Minibinder design against FlgC

The site on FlgC, a flagellar basal body rod protein from Oceanospirillales, posed a problem of mixed chemistry. Its helices presented nonpolar side chains such as Met14, Ile21, Met109 and Phe119 among charged ones such as Asp18, Arg105 and Asp120. A binder had to cover greasy surface without burying charges that lacked a partner. All structures and effects on binding described here were computed, and none was measured.

Target sequence: MSFQGLYALSSQSMFVQDVRINTVAGNLVNADVAASSENQVYQTQDVVLGPARVGTLFSASGSSALFGVMVNEIIRSDKPVNVRYQPDHPMADKDGRVFYPAIDRAEQMANMMSAARSFDTAVSLFSTGRQMQDRLIDLINL

Starting binder, 63 residues: DDDDDDDIPKKAMIRFVKVVKALRKKKKKDDEDVKIVVKILLERVAKLAKLFPDFVDEFVKIL

Here is the predicted structure of the unmutated complex.
């Protein structure tokens, strides 16, 4: 794997994980915010990822396109709310119902853990690329 | 207007701390999912601090 491929992949991955982390954080901060009606509930955000060419991988056997991941868009869910019967809740409507965002907390935690693992990989690739550059610079300066 | 793409890891470290601060302001601080996310983020911040020791003073101010 070339130095160019390592830097391109690691840099793009770090940026993508930054976006994912912000999205999960926003969703988790708003996950328990109660509303008195369905139209007052926080709309969750979802990150849509897609492939992106980030470089060319060169090796002794030839070359191929190197693909990473990019943020295609961030969408707002217009999706069903969770309704709970909590008549003593300050936000309860006249029927005793309280409305919450439709947030799958397990999915949000899985997304965060996936982002953390991808970030670790990107950091390792970045560190490897810097070490290879430093070693090349040392050889040139002999 | 002084940072560039060569500082991507430093920007990530700063953003992780900002996310931790926002999560800790979440009510009841006892949310177990939030505690796990905070731990994950702080572990990554520590790894980045080892890779970029010249950034340590600025990093300590963010904590």
């Amino acid at each position: 794997m070339s130095f160019q491929g390592l830097y391109a992949l690691s840099s793009q991955s770090m940026f993508v994980q930054d976006v994912r982390i912000n999205t999960v954080a926003g969703n988790l901060v708003n996950a328990d915010v109660a509303a008195s009606s369905e139209n007052q509930v926080y709309q969750t955000q979802d990150v849509v990822l897609g492939p992106a060419r980030v470089g060319t991988l060169f090796s002794a056997s030839g070359s191929s396109a190197l693909f990473g991941v990019m943020v295609n868009e961030i969408i707002r869910s217009d999706k069903p709310v969770n309704v709970r019967y909590q008549p003593d809740h300050p936000m309860a409507d006249k029927d005793g119902r309280v409305f919450y965002p439709a947030i799958d907390r397990a999915e949000q935690m899985a997304n965060m853990m996936s982002a953390a693992r991808s970030f670790d990989t990107a950091v390792s690739l970045f560190s490897t690329g810097r070490q290879m550059q430093d070693r090349l610079i040392d050889l040139i300066n002999l | 207007d002084d940072d560039d793409d060569d500082d991507i890891p430093k920007k990530a470290m700063i953003r992780f701390v900002k996310v931790v601060k926002a999560l800790r302001k979440k009510k009841k601080k006892d949310d177990e999912d939030v505690k796990i996310v905070v731990k994950i983020l702080l572990e990554r911040v520590a790894k980045l601090a080892k890779l970029f020791p010249d950034f340590v003073d600025e990093f300590v101010k963010i904590l």

A script chose the substitutions. Each variant was built on and compared with the baseline, the best design up to that point.

The first variant was F16A+D33E+R44H. Binder Phe16 had rested against FlgC's Ile21 and Phe119, while binder Asp33 and Arg44 had formed salt bridges with target Arg105 and Asp120, respectively. The combination was predicted to impair binding severely. No reliable placement emerged, perhaps because it removed an aromatic ring and disturbed two charge pairs at once.

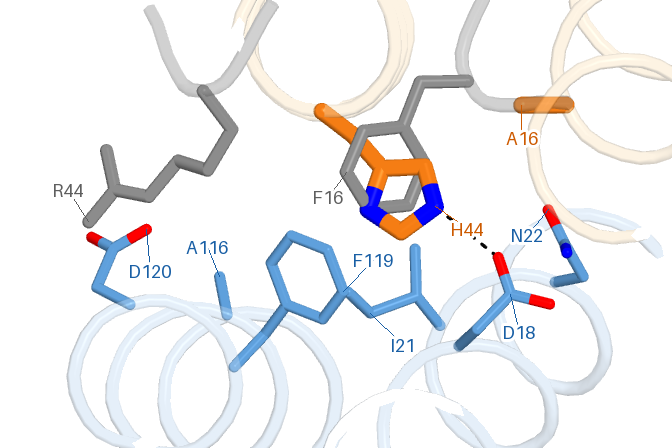
R44H and F16A near target Ile21, Phe119 and Asp120, with old side chains gray, new ones orange and target residues blue. These views use one predicted model apiece and draw its polar contacts as dashes; some don't hold up in repeat predictions, and the text doesn't count them.

A12E+R15N+F52R replaced binder Ala12, which lay against target Phe119; Arg15, which paired with target Asp18; and Phe52, which touched target Phe126 and Arg130. It came out behind in the prediction, with an uncertain binding mode. Placing charges beside two target phenylalanines may have been costly.

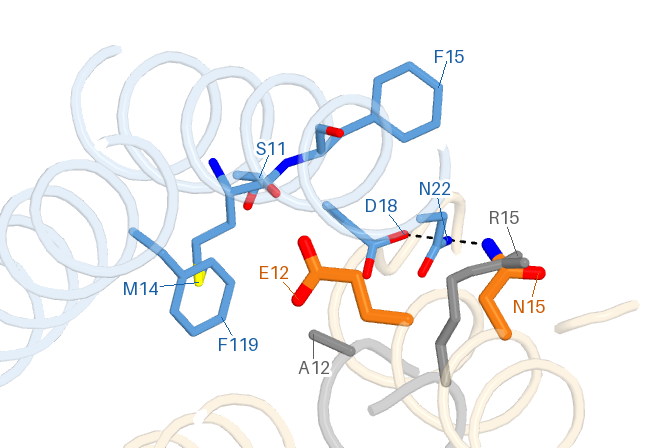
A12E and R15N near target Met14, Asp18, Asn22 and Phe119.

D31Q+K47E+F52E altered the same binder ring, along with Asp31 and Lys47, the salt-bridge partners of FlgC's Arg105 and Asp120. This was predicted to impair binding, and the complex could not be modelled with confidence. Binder Glu47 might have repelled target Asp120, and position 52 had again traded a nonpolar side chain for a charge.

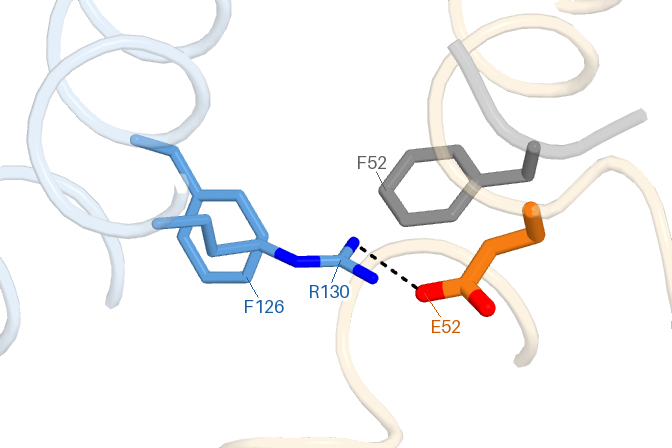
F52E beside target Phe126 and Arg130.

In K27E+D33F+L41F+R44Q, binder Lys27, Asp33 and Arg44 had been paired with target Asp32, Arg105 and Asp120, and binder Leu41 had grazed target Ile21. The variant fell far behind in the prediction and had no dependable pose. Removing three salt bridges was a plausible cause, as was crowding at position 41.

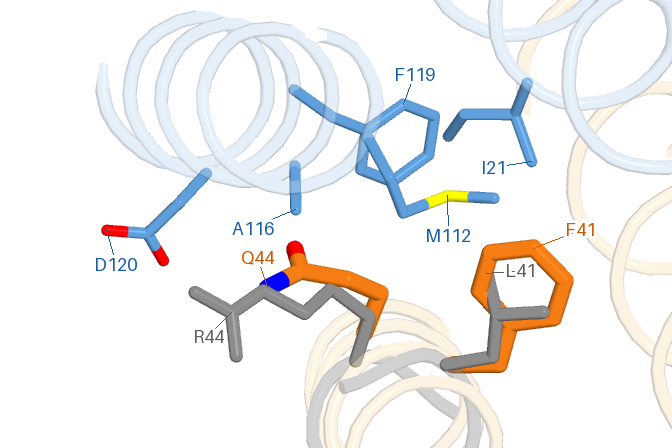
R44Q and L41F near target Ile21, Met112, Phe119 and Asp120.

R15H+K26L+D33F changed the binder residues that met FlgC's Asp18, Val29 and Arg105, in that order. The prediction put it behind the baseline and left its position on the target unresolved. A phenylalanine at 33 could not supply a counter-charge for target Arg105, which may have contributed.

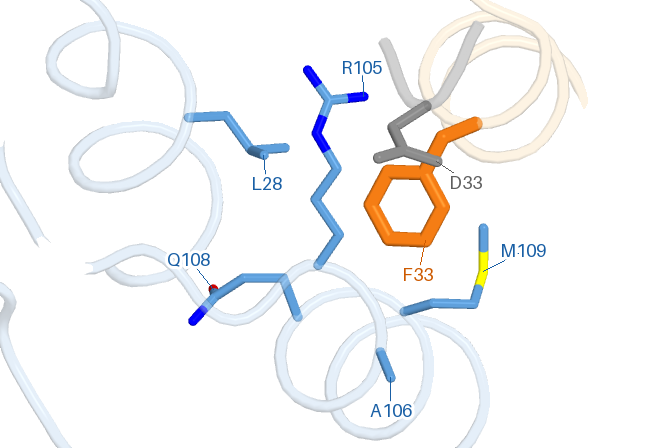
D33F among target Leu28, Arg105, Gln108 and Met109.

Next came I8M+R15E+L51N. Binder Ile8 had touched target Ser11 and Met14, Arg15 had bridged to target Asp18, and Leu51 had brushed target Val123 and Ser127. Predicted binding was essentially unchanged, so the baseline stayed. Binder Met8 also reached target Phe15, Asn51 hydrogen-bonded to target Ser127, and Glu15 kept only faint contacts. The salt bridge from position 15 was apparently dispensable, or the new contacts made up for it.

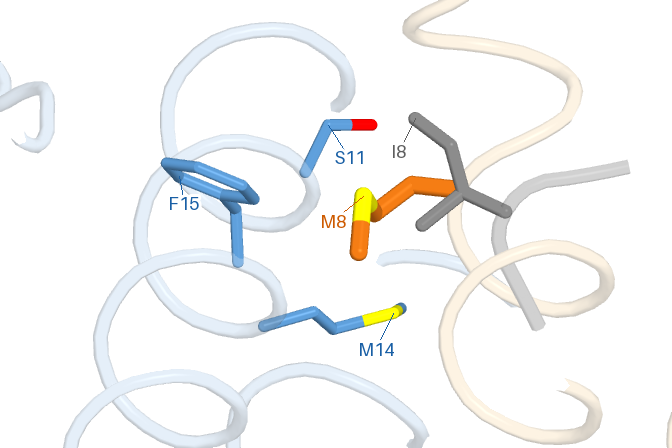
I8M beside target Ser11, Met14 and Phe15.

I8V+L41Y+L48F shortened binder Ile8, next to target Ser11 and Met14, and enlarged Leu41, near target Ile21, and Leu48, against target Phe119 and Val123. A large loss of binding was predicted, without a trustworthy pose. The two new rings may have been too bulky for the space between the helices.

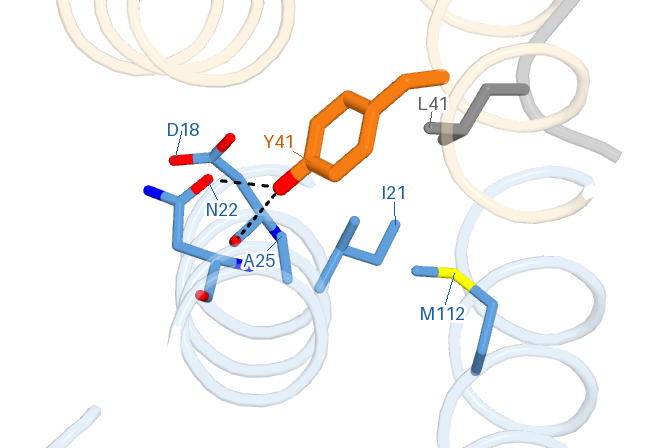
L41Y near target Ile21, Ala25 and Met112.

I8T+A22F+L23T revisited binder Ile8 and changed Ala22, which had no lasting target contact, and Leu23, which skimmed target Ala25 and Val29. It came out level in the prediction and was not kept. Binder Thr8 hydrogen-bonded to target Ser11, Thr23 settled against target Val29, and Phe22 remained out of contact. Position 8 seemed to accept polar as well as nonpolar side chains.

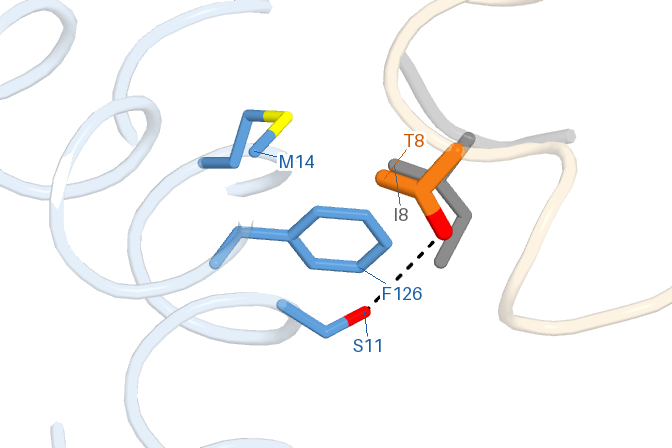
I8T with target Ser11, Met14 and Phe126.

A12R+F16E+D33N+R44E replaced binder Ala12 and Phe16, both in contact with FlgC's Phe119, and the binder partners of target Arg105 and Asp120. It was predicted to impair binding greatly, and no convincing complex formed. Charging the nonpolar patch while setting an acid opposite target Asp120 probably left little to hold the proteins together.

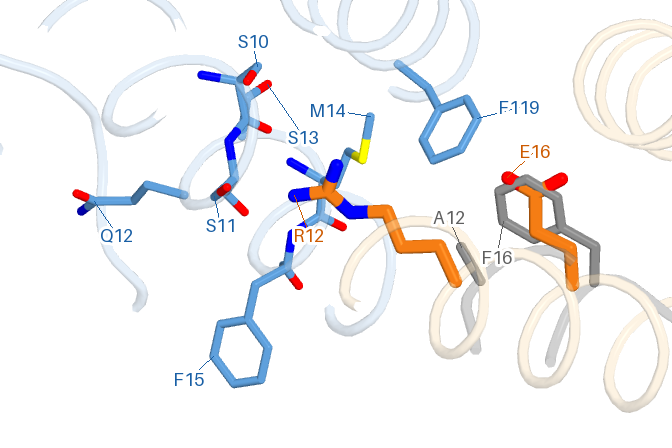
A12R and F16E near target Met14, Phe15 and Phe119, with the variant laid onto the earlier design's pose.

K26W+K27R+D31E+R44W changed the binder residues that touched target Val29, Asp32, Arg105 and Asp120, respectively. This variant also came out far behind in the prediction, with its placement in doubt. Two substitutions preserved charge, so suspicion fell on the bulky tryptophans, especially the one replacing the partner of target Asp120.

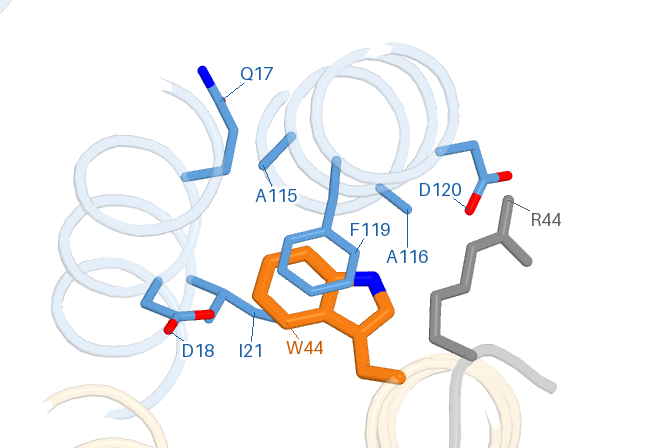
R44W near target Ala116, Phe119 and Asp120.

In P9G+K47L+L48V+D57E, binder Pro9 had lain against target Met14 and Phe126, Lys47 had paired with target Asp120, and Leu48 had touched target Phe119 and Val123. Binder Asp57 lay outside the interface. The prediction showed no real change, and the baseline was retained. Binder Gly9 only grazed target Met14, Leu47 lay against target Asp120 and Val123, and Val48 still met target Phe119. The charge at 47 thus looked expendable, possibly because binder Arg44 served the same aspartate.

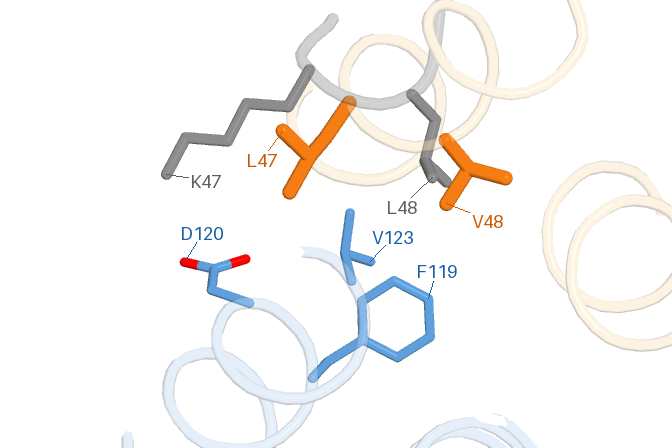
L48V and K47L beside target Phe119, Asp120 and Val123.

P9G+V19L+R44K again removed binder Pro9 from target Met14 and Phe126, and changed Val19, which barely reached target Asn22 and Ala25, and Arg44, the partner of target Asp120. It was predicted to improve binding and became the baseline. Binder Leu19 made fuller contact with target Asn22 and Ala25, while Lys44 kept the salt bridge and lay along target Ala116 and Phe119. Gly9 again had little contact. The gain plausibly came from closer packing at 19 and 44, though neither was tested alone.

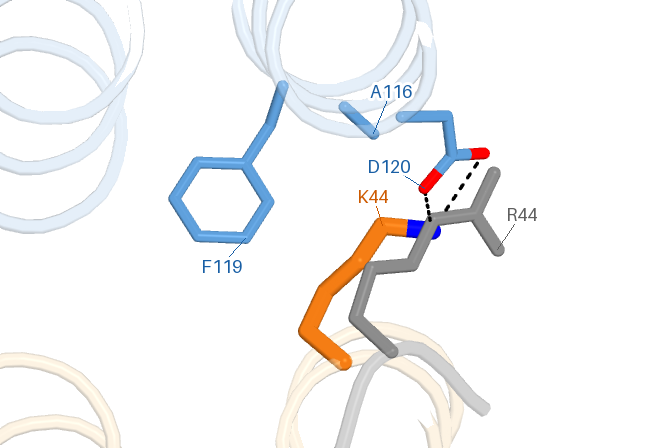
R44K beside target Ala116, Phe119 and Asp120.

D1P+K27G+K47Q changed binder Asp1 and Lys27, neither of which had a persistent contact in the new baseline, and Lys47, still bridged to target Asp120. It tied in the prediction and was set aside. Binder Pro1 brushed target Gln4, Gly27 touched nothing steadily, and Gln47 leaned on target Val123. This again suggested that one positive partner was enough for FlgC's Asp120.

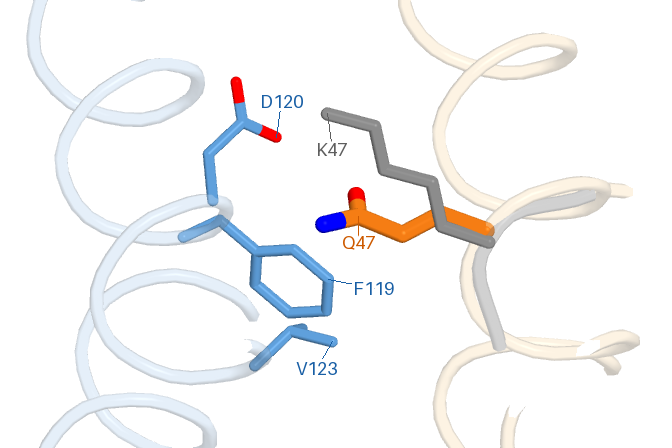
K47Q near target Phe119, Asp120 and Val123.

K26R+D31L+L48F replaced binder Lys26, against target Val29; Asp31, paired with target Arg105; and Leu48, against target Phe119. Binding was predicted to be much impaired, and no pose could be trusted. The lost acid could have been responsible, or the ring at 48, which had now appeared in two heavy losses.

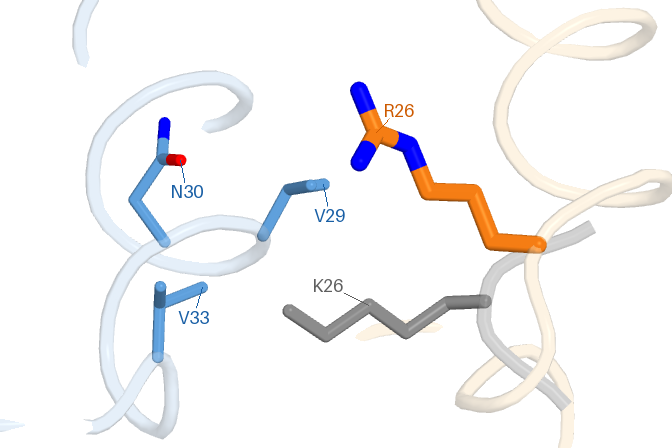
K26R near target Val29, Asn30 and Val33.

F16I+D33N+K44R altered binder Phe16, which covered target Asp18, Ile21 and Phe119, and Asp33 and Lys44, which bridged to target Arg105 and Asp120. It landed far behind in the prediction, with no well-defined complex. Arginine at 44 had supported a pose in the starting design, so losing the ring at 16 or the charge at 33 seemed the likelier cause.

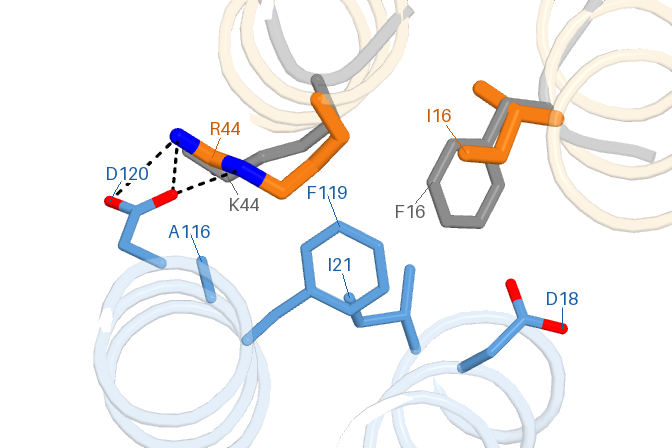
K44R and F16I near target Asp18, Ile21, Phe119 and Asp120.

K11E+A12V+K27G+K50D changed three binder lysines that had no regular target contact, along with Ala12, by now only lightly touching target Asp18 and Phe119. It came out ahead in the prediction, and all four substitutions were carried forward. Binder Val12 sat against target Phe119, Gly27 skimmed target Val29, and Glu11 and Asp50 stayed clear of FlgC. Binder Asp33 also gained contact with target Leu28. The valine may have filled a small nonpolar gap, although the shift in net charge could also have mattered.

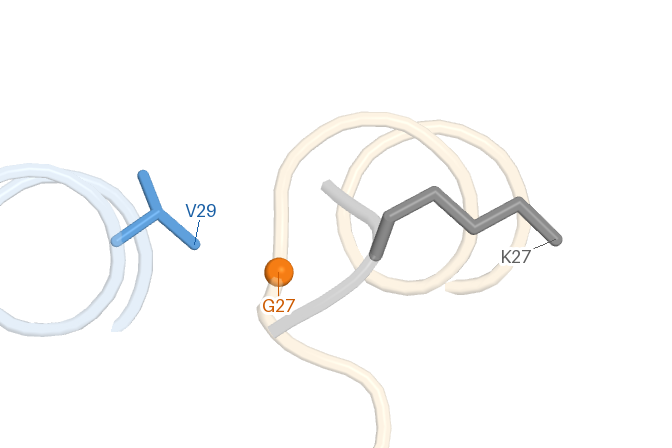
K27G near target Val29, with the old binder laid onto the new pose.

D2F+D7E+K47L replaced binder Asp2 and Asp7, both without stable target contacts, and Lys47, which met target Asp120 and Val123. It was predicted to improve binding and took over as the baseline. Binder Phe2 nestled among target Phe3, Gln4, Tyr7 and Gln133, and binder Asp5 gained a hydrogen bond to target Ser11. Glu7 stayed out of contact, and Leu47 only grazed target Asp120. The new ring probably helped by extending the interface to an aromatic patch near FlgC's N-terminus.

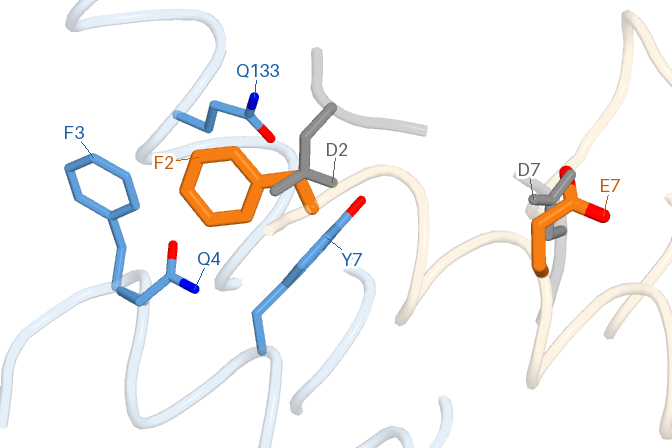
D2F and D7E, shown with target Phe3, Gln4, Tyr7 and Gln133.

In D6A+F16W+F52L, binder Asp6 had formed a salt bridge with target Arg130, Phe16 had covered target Asp18, Ile21 and Phe119, and Phe52 had touched target Phe126. The variant came out behind in the prediction. Binder Trp16 kept those neighbors and added a hydrogen bond to target Asp18, but Ala6 lost the bridge and Leu52 left the interface. Binder Phe2 also slipped from target Phe3, Gln4 and Gln133 toward Phe126. These losses apparently outweighed the added bond.

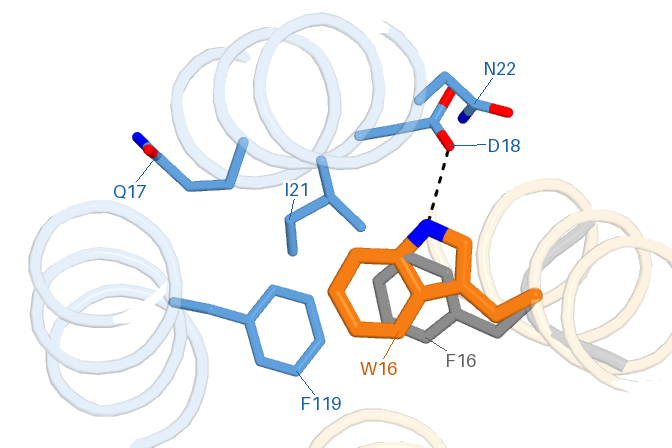
F16W among target Asp18, Ile21, Asn22 and Phe119.

F2V+G27Y+L48I changed binder Phe2, set among target Phe3, Gln4, Tyr7 and Gln133; Gly27, near target Val29; and Leu48, against target Phe119. It was predicted to impair binding sharply. Binder Val2 held only target Tyr7 and Gln133, Ile48 still met target Phe119, and Tyr27 hydrogen-bonded to the backbone of target Leu28 and Val29. Nearby, binder Leu19, Leu23 and Asp33 each lost a contact. The missing ring, or displacement by the tyrosine, may explain the size of the drop.

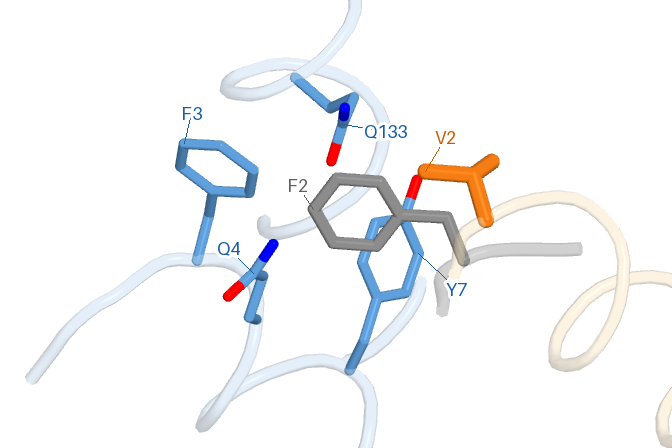
F2V beside target Phe3, Gln4, Tyr7 and Gln133.

The best design overall carried D2F+D7E+P9G+K11E+A12V+V19L+K27G+R44K+K47L+K50D. It came out far ahead of the starting binder in the prediction, with a confidently modelled interface.

Final binder: DFDDDDEIGKEVMIRFVKLVKALRKKGKKDDEDVKIVVKILLEKVALLADLFPDFVDEFVKIL

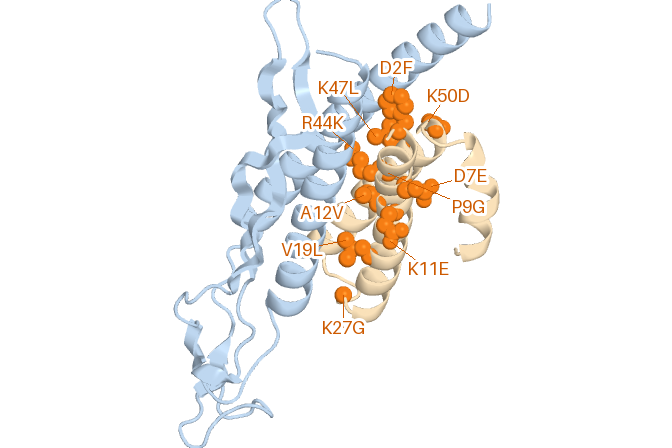
The whole final complex, with the target pale blue, the binder pale orange and side chains that differ from the start as orange spheres.

The predictions favored a nonpolar core flanked by charge pairs, with the caveat that no substitution was tested alone. On the binder, that meant valine at 12, phenylalanine at 16 and leucine at 48 around FlgC's Phe119, and leucine at 19 against target Ile21, Asn22 and Ala25. Aliphatic residues at binder positions 36, 37, 40 and 41 covered target Met109, Met112, Met113 and Ile21. Phenylalanines at binder positions 2 and 52 reached the target's Phe3 and Tyr7 patch and its Phe126, respectively.

Among the charges, the predictions favored binder Lys44 opposite target Asp120 and aspartates at 31 and 33 opposite target Arg105. The best design also paired binder Asp6, Arg15 and Lys28 with target Arg130, Asp18 and Asp32. Binder positions 8 and 47 were comparatively permissive. The changes to avoid, each seen only in variants predicted to bind less well, were charges at binder positions 12, 16 or 52, aromatic rings at 41 or 48, replacement of Phe2, Phe16, Asp31, Asp33 or Phe52, and anything other than lysine or arginine at 44.